# Reshaping an antibody against an actinomycete protein

The starting design is an antibody Fv modelled against a putative restriction endonuclease from Actinomycetes, possibly just one domain of it. Every structure and effect here comes from computer prediction, with no binding measured.

Target: MSAGPVAPAWMHEHVTAEQYDSWSEEQCAGIEIVDGMVVVSPSASKRRNRLARILANALDSAAGREWNADTDFDVRLQDVPLSNRRPDVVVHRADAIDVTPTRPEHVLLVVEAAAPFPVEVDLGAV

Starting design: VH: EVKLVESGGGLGQPGGSLRLSCATSGFTFSIWNMNWARQPPGKALEWLGFIRNKNQGETTEYSASVKGRFTISRDNSQGILYLQMNTLRAEDSATYYCARESRRGLDYWGQGTSVTVSS VL: DVLMTQTPLSLPVSLGDQASISCRFSQSDLDSNISRYLEWYLQKSGQSPKLLIYKSSNRFSGVPDRFSGSGSGTDFTLKISRVEAEDLGVYYCFQKLKTPYTFGGGTKLEIK

Modelled complex:
Amino acid sequence: MSAGPVAPAWMHEHVTAEQYDSWSEEQCAGIEIVDGMVVVSPSASKRRNRLARILANALDSAAGREWNADTDFDVRLQDVPLSNRRPDVVVHRADAIDVTPTRPEHVLLVVEAAAPFPVEVDLGAV
Amino acid sequence: EVKLVESGGGLGQPGGSLRLSCATSGFTFSIWNMNWARQPPGKALEWLGFIRNKNQGETTEYSASVKGRFTISRDNSQGILYLQMNTLRAEDSATYYCARESRRGLDYWGQGTSVTVSS
Amino acid sequence: DVLMTQTPLSLPVSLGDQASISCRFSQSDLDSNISRYLEWYLQKSGQSPKLLIYKSSNRFSGVPDRFSGSGSGTDFTLKISRVEAEDLGVYYCFQKLKTPYTFGGGTKLEIK
């Protein structure tokens, strides 16, 4: 996956955690940061977004009170160089840790939905 | 430590002007969107407007209550946010707050500066 | 403008009670992504507002787990599972979905 030719200029620069944290939700849509570099995904389809919501609701119902399932959550792998993912669904600890954004040690499971609909499971909780 | 400090409040007259400042430190001011809000005595918070960061062209948006009368600007080299208040009205009497905007909300606020417009 | 109705306006409690505060959007033609742009703030007497919850349910750093946000569509709720004295003050919902951004009217959490 590469940055598209129409990407804004700021997407070609190394992104720090401070820069990323200062961005709006709109600016973060459809992107992830890998080793300081913006990685742009194709626009999520209505079908993929709907499937992600359906799956998150099912997982949230199944997870009980210890865990929440949400869509479009930041998962911060490291601050320097910045690596920050936005999986389609994140199952994370419900009892909130004082750290924002969510770190891998707070995450039980991540799911990526695609077309076709494969499931990628990552038990990143440490 | 992120810090925001408002100043420039005081007594104004109807039809007059005041300029508020918000001095910032502890973060790279130029990359953050910044907001102004106010709270009349005993009343709810009211959002007034924001100014986008340098890379987004420092464009502004305003609430209907102040649009055309108030102007938000920023000095990125000094890390100062401004609110120019023209054509003051009695209903502009309030405590004025600046706040830093992130994806996670208005995460840091100043302590506020009081503006009283005589009626 | 996006209009929000916050209820109740005043919520008297005893320490240790559960408290529940509602924020309802009156415009049904809004984007279904309201939850991504809804925030909750607490303003204690004589202090600046402080961010509690963003994206309707995400606790900001340092916010105790007795605070939880939930909701969907146009109806959102902030709950406090066991009210402590430090939780007293005025709670505001806030939307960043559409400019102009707007606060709710506030809910005062106070001792009976």

Residues are numbered sequentially along each chain, not by an antibody scheme. The heavy-chain CDR-H1 loop lies against the target's Glu18 to Ser22. From CDR-H3, Arg103 forms salt bridges with the target's Asp21 and Asp74, and Arg104 also pairs with Asp21. Light-chain Arg36, Tyr37 and Lys55 gather around the target's Glu25.

## 1. Do heavy-chain E101D and light-chain F60M favour or disfavour predicted binding?

They do neither, and the starting design stays. Heavy-chain residue 101 only grazes the target's Ser22 as either acid, while light-chain residue 60 makes no lasting contact before or after.

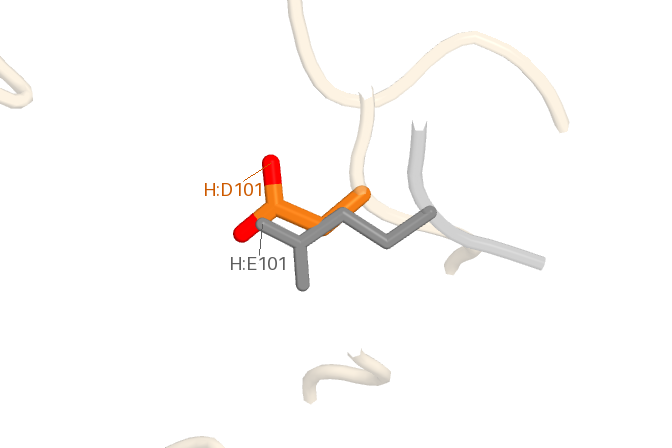
Heavy-chain E101D, with no target residue near enough to draw; close-ups show old side chains in gray, new ones in orange and target residues in blue. Only one of the repeated predictions is pictured each time, with dashes for its possible hydrogen bonds; the text goes by what most predictions agree on, which may be fewer bonds.

## 2. Which way, if any, do heavy-chain Q56E and light-chain S35K move predicted binding?

Upward, and both are carried forward. Light-chain Ser35 in CDR-L1 had no stable contact, but the longer, positive lysine forms a salt bridge with the target's Asp60. Heavy-chain residue 56 still just brushes the target's Gln27. The new charge pair is a plausible cause, though the mutations arrive together and the pose shifts.

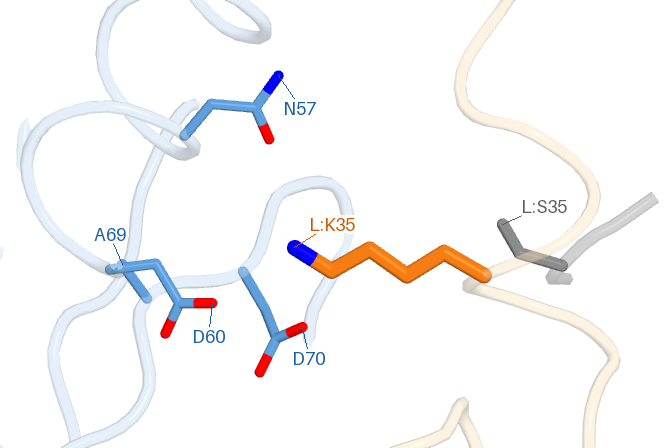
Light-chain S35K with target Asn57, Asp60, Ala69 and Asp70.

## 3. Do light-chain I34S and N58Y impair predicted binding?

Yes, and both are dropped. In CDR-L2, Asn58 had hydrogen bonds to the target's Asn68 and His92. Tyrosine bonds to Asp70 instead, still resting on Phe73, and the pose moves. Light-chain residue 34 makes no lasting contact either way, so the bulky ring is the likelier culprit.

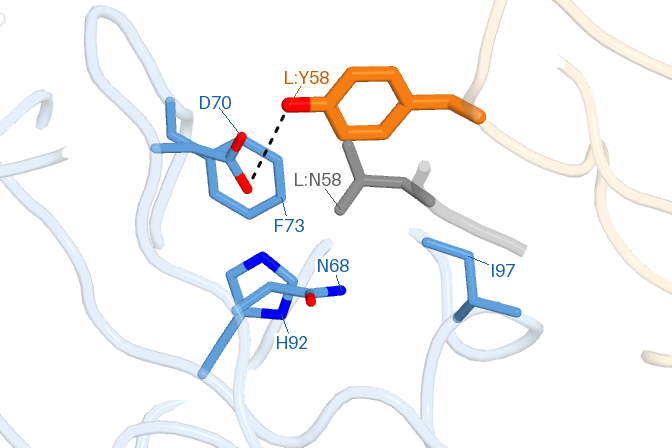
Light-chain N58Y with target Asn68, Asp70, Phe73, His92 and Ile97.

## 4. With heavy-chain E56Q and light-chain S57R, is modelled binding any weaker?

No, it is stronger, making this the best design so far. Light-chain Ser57 hardly reached the target's Asn68. Arginine lies against it, bonds to the Ala69 backbone and forms salt bridges with Asp60 and Asp70, a natural fit for its broad positive tip.

The pose shifts, and the restored heavy-chain Gln56 bonds to the target's Glu26. Its CDR-H2 neighbours Arg52, Asn53 and Asn55 engage the target's Glu26, Gln27 and Trp10 respectively. Either mutation could contribute.

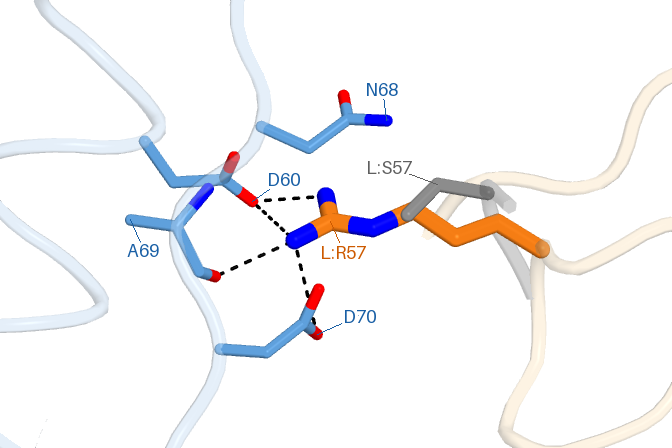
Light-chain S57R with target Asp60, Asn68, Ala69 and Asp70.

## 5. Do heavy-chain W32Y, Q56N and S102T, plus light-chain D29S, help or hinder predicted binding?

They hinder it greatly and are discarded. On the heavy chain, the shorter Asn56 loses the hydrogen bond to the target's Glu26. Thr102 only skims the target's Ser22, where serine sat snugly, while Tyr32 keeps its contact there. Light-chain residue 29 remains unengaged, but nearby Asp31 loses a salt bridge to the target's Arg53. No single change clearly explains so large a drop.

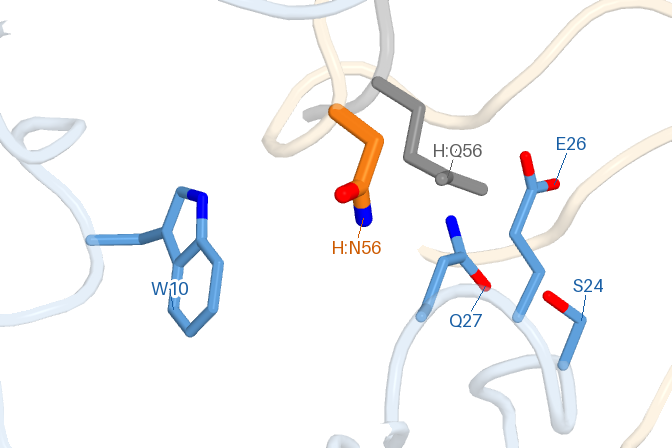
Heavy-chain Q56N with target Trp10, Ser24, Glu26 and Gln27.

## 6. Where do heavy-chain N55E and light-chain K35S, R57S and N58Y take predicted binding?

Sharply downward, so none is kept. The complex has no reliable placement, leaving only the old contacts to read. The serines remove the positive charges facing the target's Asp60 and Asp70, which probably matters. However, the residues touching the target's Trp10 and Ile97 change too.

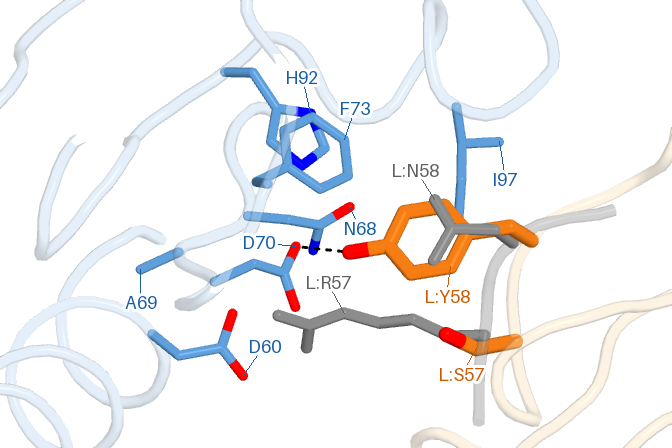
Light-chain R57S and N58Y with target Asp60, Asn68, Asp70, Phe73 and Ile97.

## 7. Is predicted binding impaired by heavy-chain R103N and light-chain Y37R?

Yes, severely, and the variant is set aside. Heavy-chain Asn103 retains hydrogen bonds to the target's backbone at Tyr20 and Trp23. It loses the salt bridge to Asp74 and the packing against Tyr20, Glu25 and Cys28. Light-chain residue 37 meets the target's Glu25 in both forms, suggesting that the length and charge of Arg103 are the main loss.

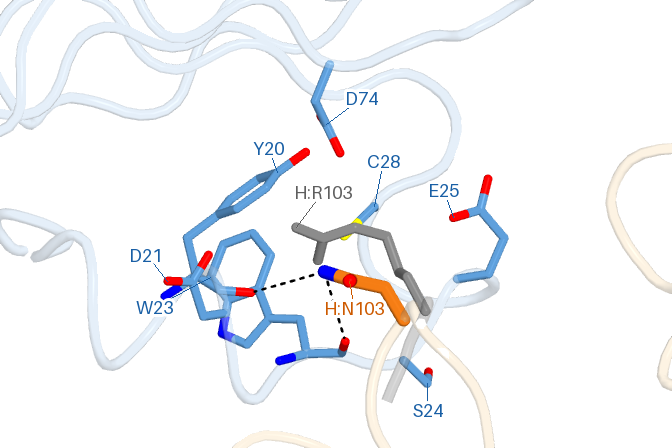
Heavy-chain R103N with target Tyr20, Trp23, Glu25, Cys28 and Asp74.

## 8. Is the heavy-chain T28R and I31H variant expected to bind less well?

No, about as well, and it is not adopted. Arg28 merely brushes the target's Glu18 and Gln19, forming no salt bridge. His31 gives up isoleucine's packing on the target's Gln19 and Ser22 but preserves the backbone hydrogen bond to Ser22. That packing appears dispensable.

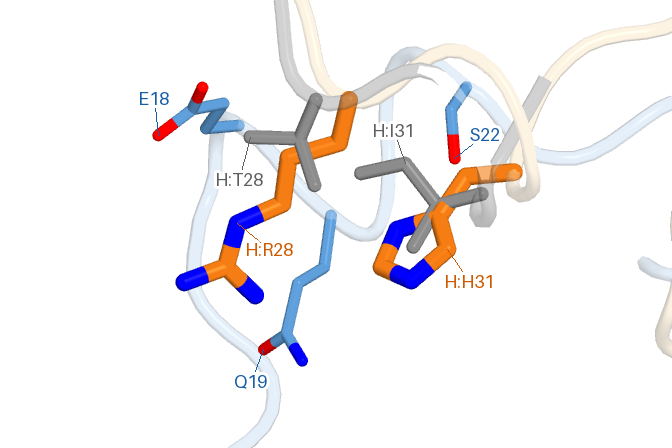
Heavy-chain I31H and T28R with target Glu18, Gln19 and Ser22.

## 9. Does heavy-chain I31T favour or disfavour predicted binding?

It favours binding and is carried forward. Threonine branches like isoleucine but carries a hydroxyl. It keeps the backbone bond to the target's Ser22 and trades the packing for a side-chain hydrogen bond to that serine. Heavy-chain Arg103 also regains its salt bridge to the target's Asp21, although Gln56 loses its bond to Glu26. As the only mutation, I31T earns the credit, probably by matching one small polar group with another.

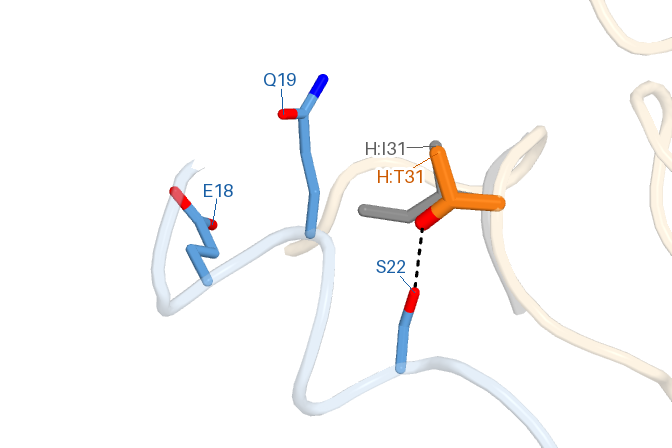
Heavy-chain I31T with target Glu18, Gln19 and Ser22.

## 10. In what direction, if any, do heavy-chain N55V and S102R move predicted binding?

Far downward, and neither is retained. Asn55 had touched the target's Trp10 and made a backbone hydrogen bond with it, while Ser102 fitted against the target's Ser22. Arginine may be too large for that spot, but with no trustworthy pose this remains a guess, and valine may share the blame.

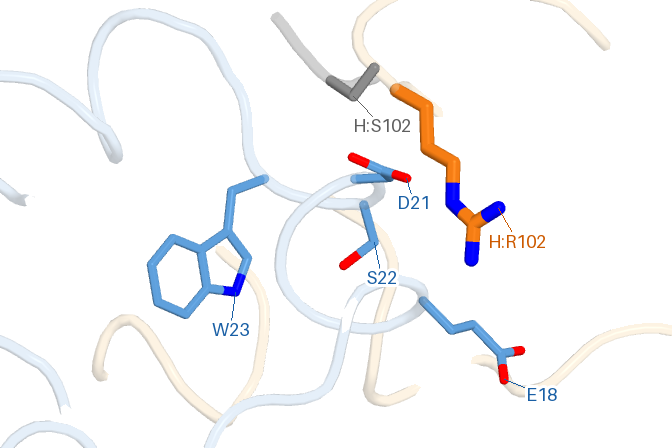
Heavy-chain S102R with target Glu18, Asp21, Ser22 and Trp23.

## 11. Does heavy-chain Q56T impair predicted binding?

No, binding is left intact, and glutamine stays. The shorter threonine rests against the target's Gln27 just as glutamine did, so this contact seems not to need a long side chain.

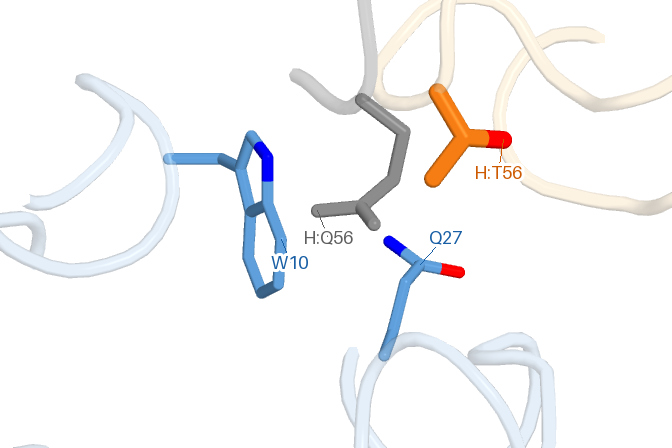
Heavy-chain Q56T with target Trp10 and Gln27.

## 12. Is the heavy-chain N33E variant modelled to bind less well?

No, much the same, so the best design so far stands. Asparagine scarcely reached the target's Ser24, whereas glutamate packs and hydrogen-bonds there. It also brings negative charge near the target's Glu26, and heavy-chain Arg104 loses its salt bridge to Asp21. Gains and costs may cancel.

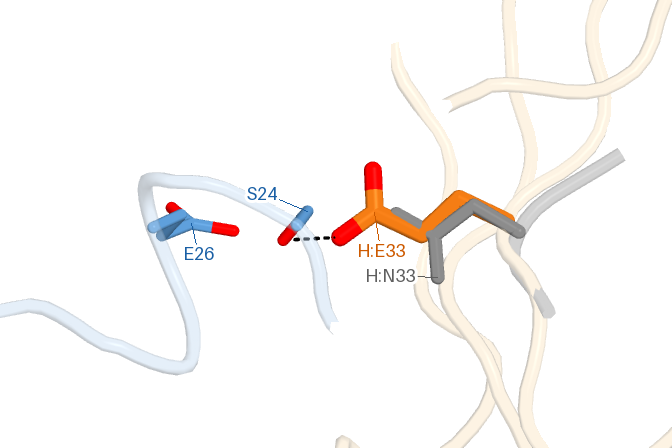
Heavy-chain N33E with target Ser24 and Glu26.

## 13. Do heavy-chain R103I and light-chain R57T help or hinder predicted binding?

They hinder it badly and are rejected. No dependable pose emerges. Uncharged, branched residues cannot replace the salt bridges from heavy-chain Arg103 to the target's Asp21 and Asp74, or from light-chain Arg57 to its Asp60 and Asp70. Their separate costs are unknown.

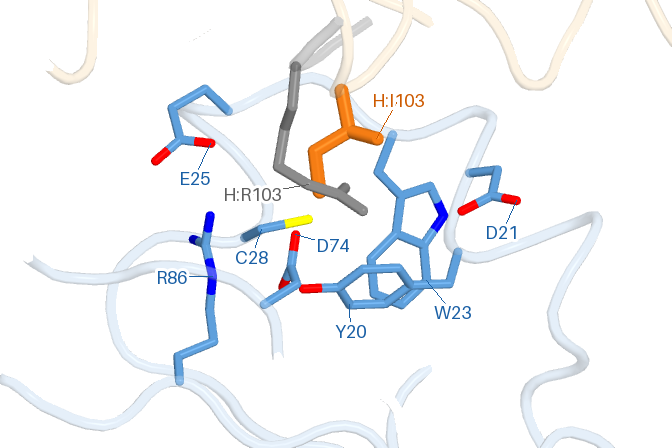
Heavy-chain R103I with target Tyr20, Asp21, Trp23, Glu25 and Asp74.

## 14. Which way, if any, do heavy-chain W32Y and light-chain R57S shift predicted binding?

Downward, and both are dropped. Light-chain Ser57 loses arginine's hold on the target's Asp60, Asn68, Ala69 and Asp70, and only grazes Ile97. Heavy-chain Tyr32 still meets the target's Ser22, but Thr31 and Arg103 lose hydrogen bonds involving backbone atoms. The missing arginine is a likely cause, though tyrosine may contribute.

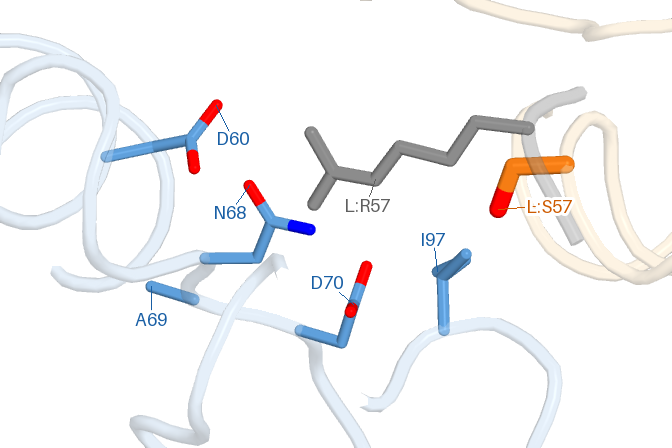
Light-chain R57S with target Asp60, Asn68, Ala69, Asp70 and Ile97.

## 15. Is predicted binding impaired by light-chain L30G?

No, it holds steady, and leucine stays. Leu30 only brushed the target's Arg53 and glycine has no lasting contact, so there was apparently little to lose.

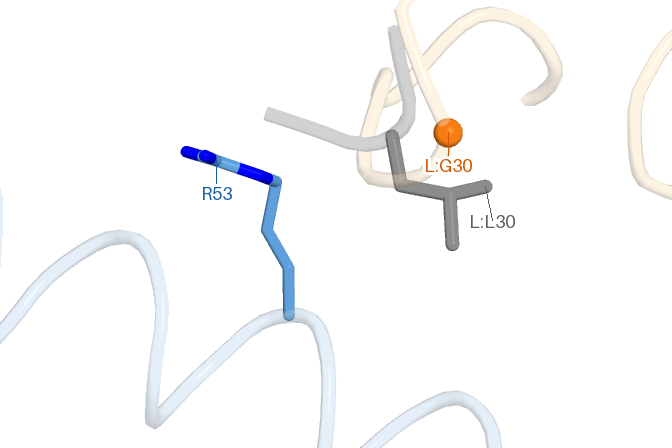
Light-chain L30G with target Arg53.

## 16. With light-chain N33D, R36K, S56A and N58M, is modelled binding any weaker?

No, it is stronger, and all are carried forward. Flexible, hydrophobic Met58 lies against the target's Phe73 and Ile97, where asparagine met only Ile97. Neighbouring light-chain Arg59 gains packing and a backbone bond to Ile97.

Elsewhere on the light chain, Lys36 keeps the salt bridge to the target's Glu25 but loses bonds to the Thr71 and Asp72 backbone. Asp33 still bonds to the target's Thr71, now close to its like-charged Asp70. Ala56 makes no stable contact, and Lys35 lets go of the target's Asp60. Better hydrophobic packing may outweigh these costs, but no mutation is isolated.

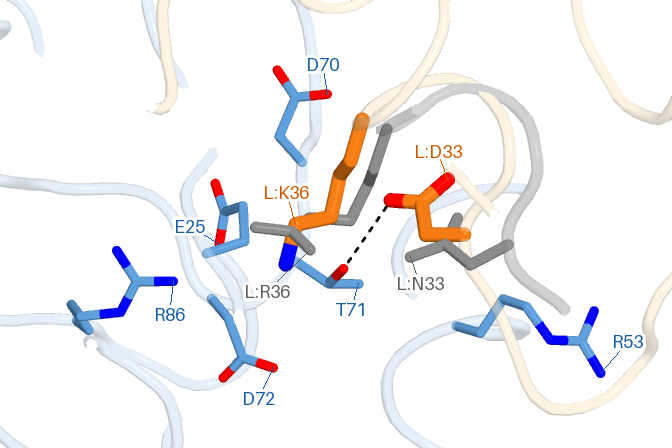
Light-chain R36K and N33D with target Glu25, Asp70, Thr71, Asp72 and Arg86.

## 17. Do heavy-chain N55I and light-chain S32E favour or disfavour predicted binding?

They disfavour it and are not kept. Heavy-chain Ile55 meets the target's Trp23, giving up asparagine's packing and backbone bond with Trp10. Light-chain Glu32 only skims the target's Asn49 and Arg53, with no salt bridge. Leaving Trp10 is the more plausible cost.

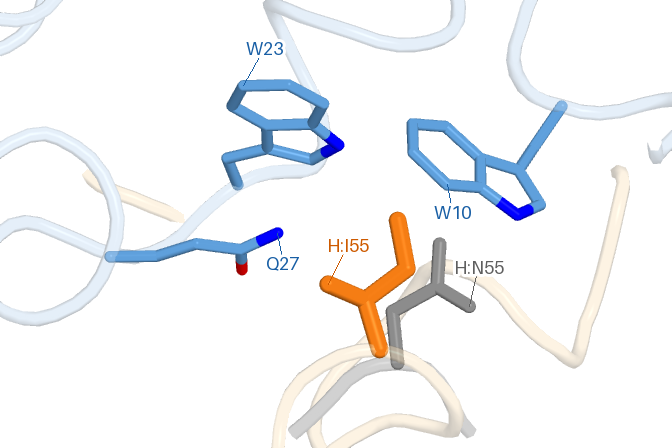
Heavy-chain N55I with target Trp10, Trp23 and Gln27.

## What this target wants

The best design overall is variant 16, with heavy-chain I31T and light-chain N33D, S35K, R36K, S56A, S57R and N58M. It is predicted to bind far better than the start, with a confidently modelled interface.

Final design: VH: EVKLVESGGGLGQPGGSLRLSCATSGFTFSTWNMNWARQPPGKALEWLGFIRNKNQGETTEYSASVKGRFTISRDNSQGILYLQMNTLRAEDSATYYCARESRRGLDYWGQGTSVTVSS VL: DVLMTQTPLSLPVSLGDQASISCRFSQSDLDSDIKKYLEWYLQKSGQSPKLLIYKARMRFSGVPDRFSGSGSGTDFTLKISRVEAEDLGVYYCFQKLKTPYTFGGGTKLEIK

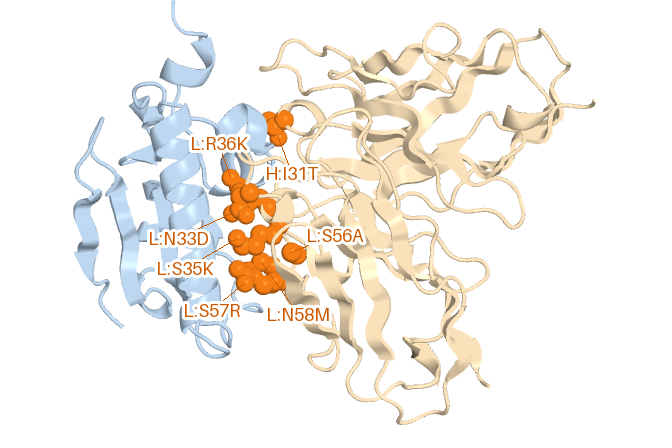
The final complex, with the target pale blue, the binder pale orange and side chains that differ from the start as orange spheres.

The predictions favour long, positive side chains that reach the target's acids. Heavy-chain Arg103 serves Asp21 and Asp74, and light-chain Arg57 serves Asp60 and Asp70. Light-chain Lys35 also meets Asp70, while Lys36 and Lys55 pair with Glu25.

Near the target's Ser22, they favour small polar residues: heavy-chain Thr31 and, less certainly, Ser102. Heavy-chain Asn55 seems suited to the target's Trp10, and light-chain Met58 to its hydrophobic Phe73 and Ile97.

They argue against replacing heavy-chain Arg103 or light-chain Arg57 with shorter, neutral residues. Tyrosine at heavy-chain 32 or light-chain 58, larger residues at heavy-chain 102 and substitutions at heavy-chain 55 also look risky, though each was tried only alongside other mutations. Added charge alone seems insufficient, and looks most useful where it reaches an opposite charge on the target.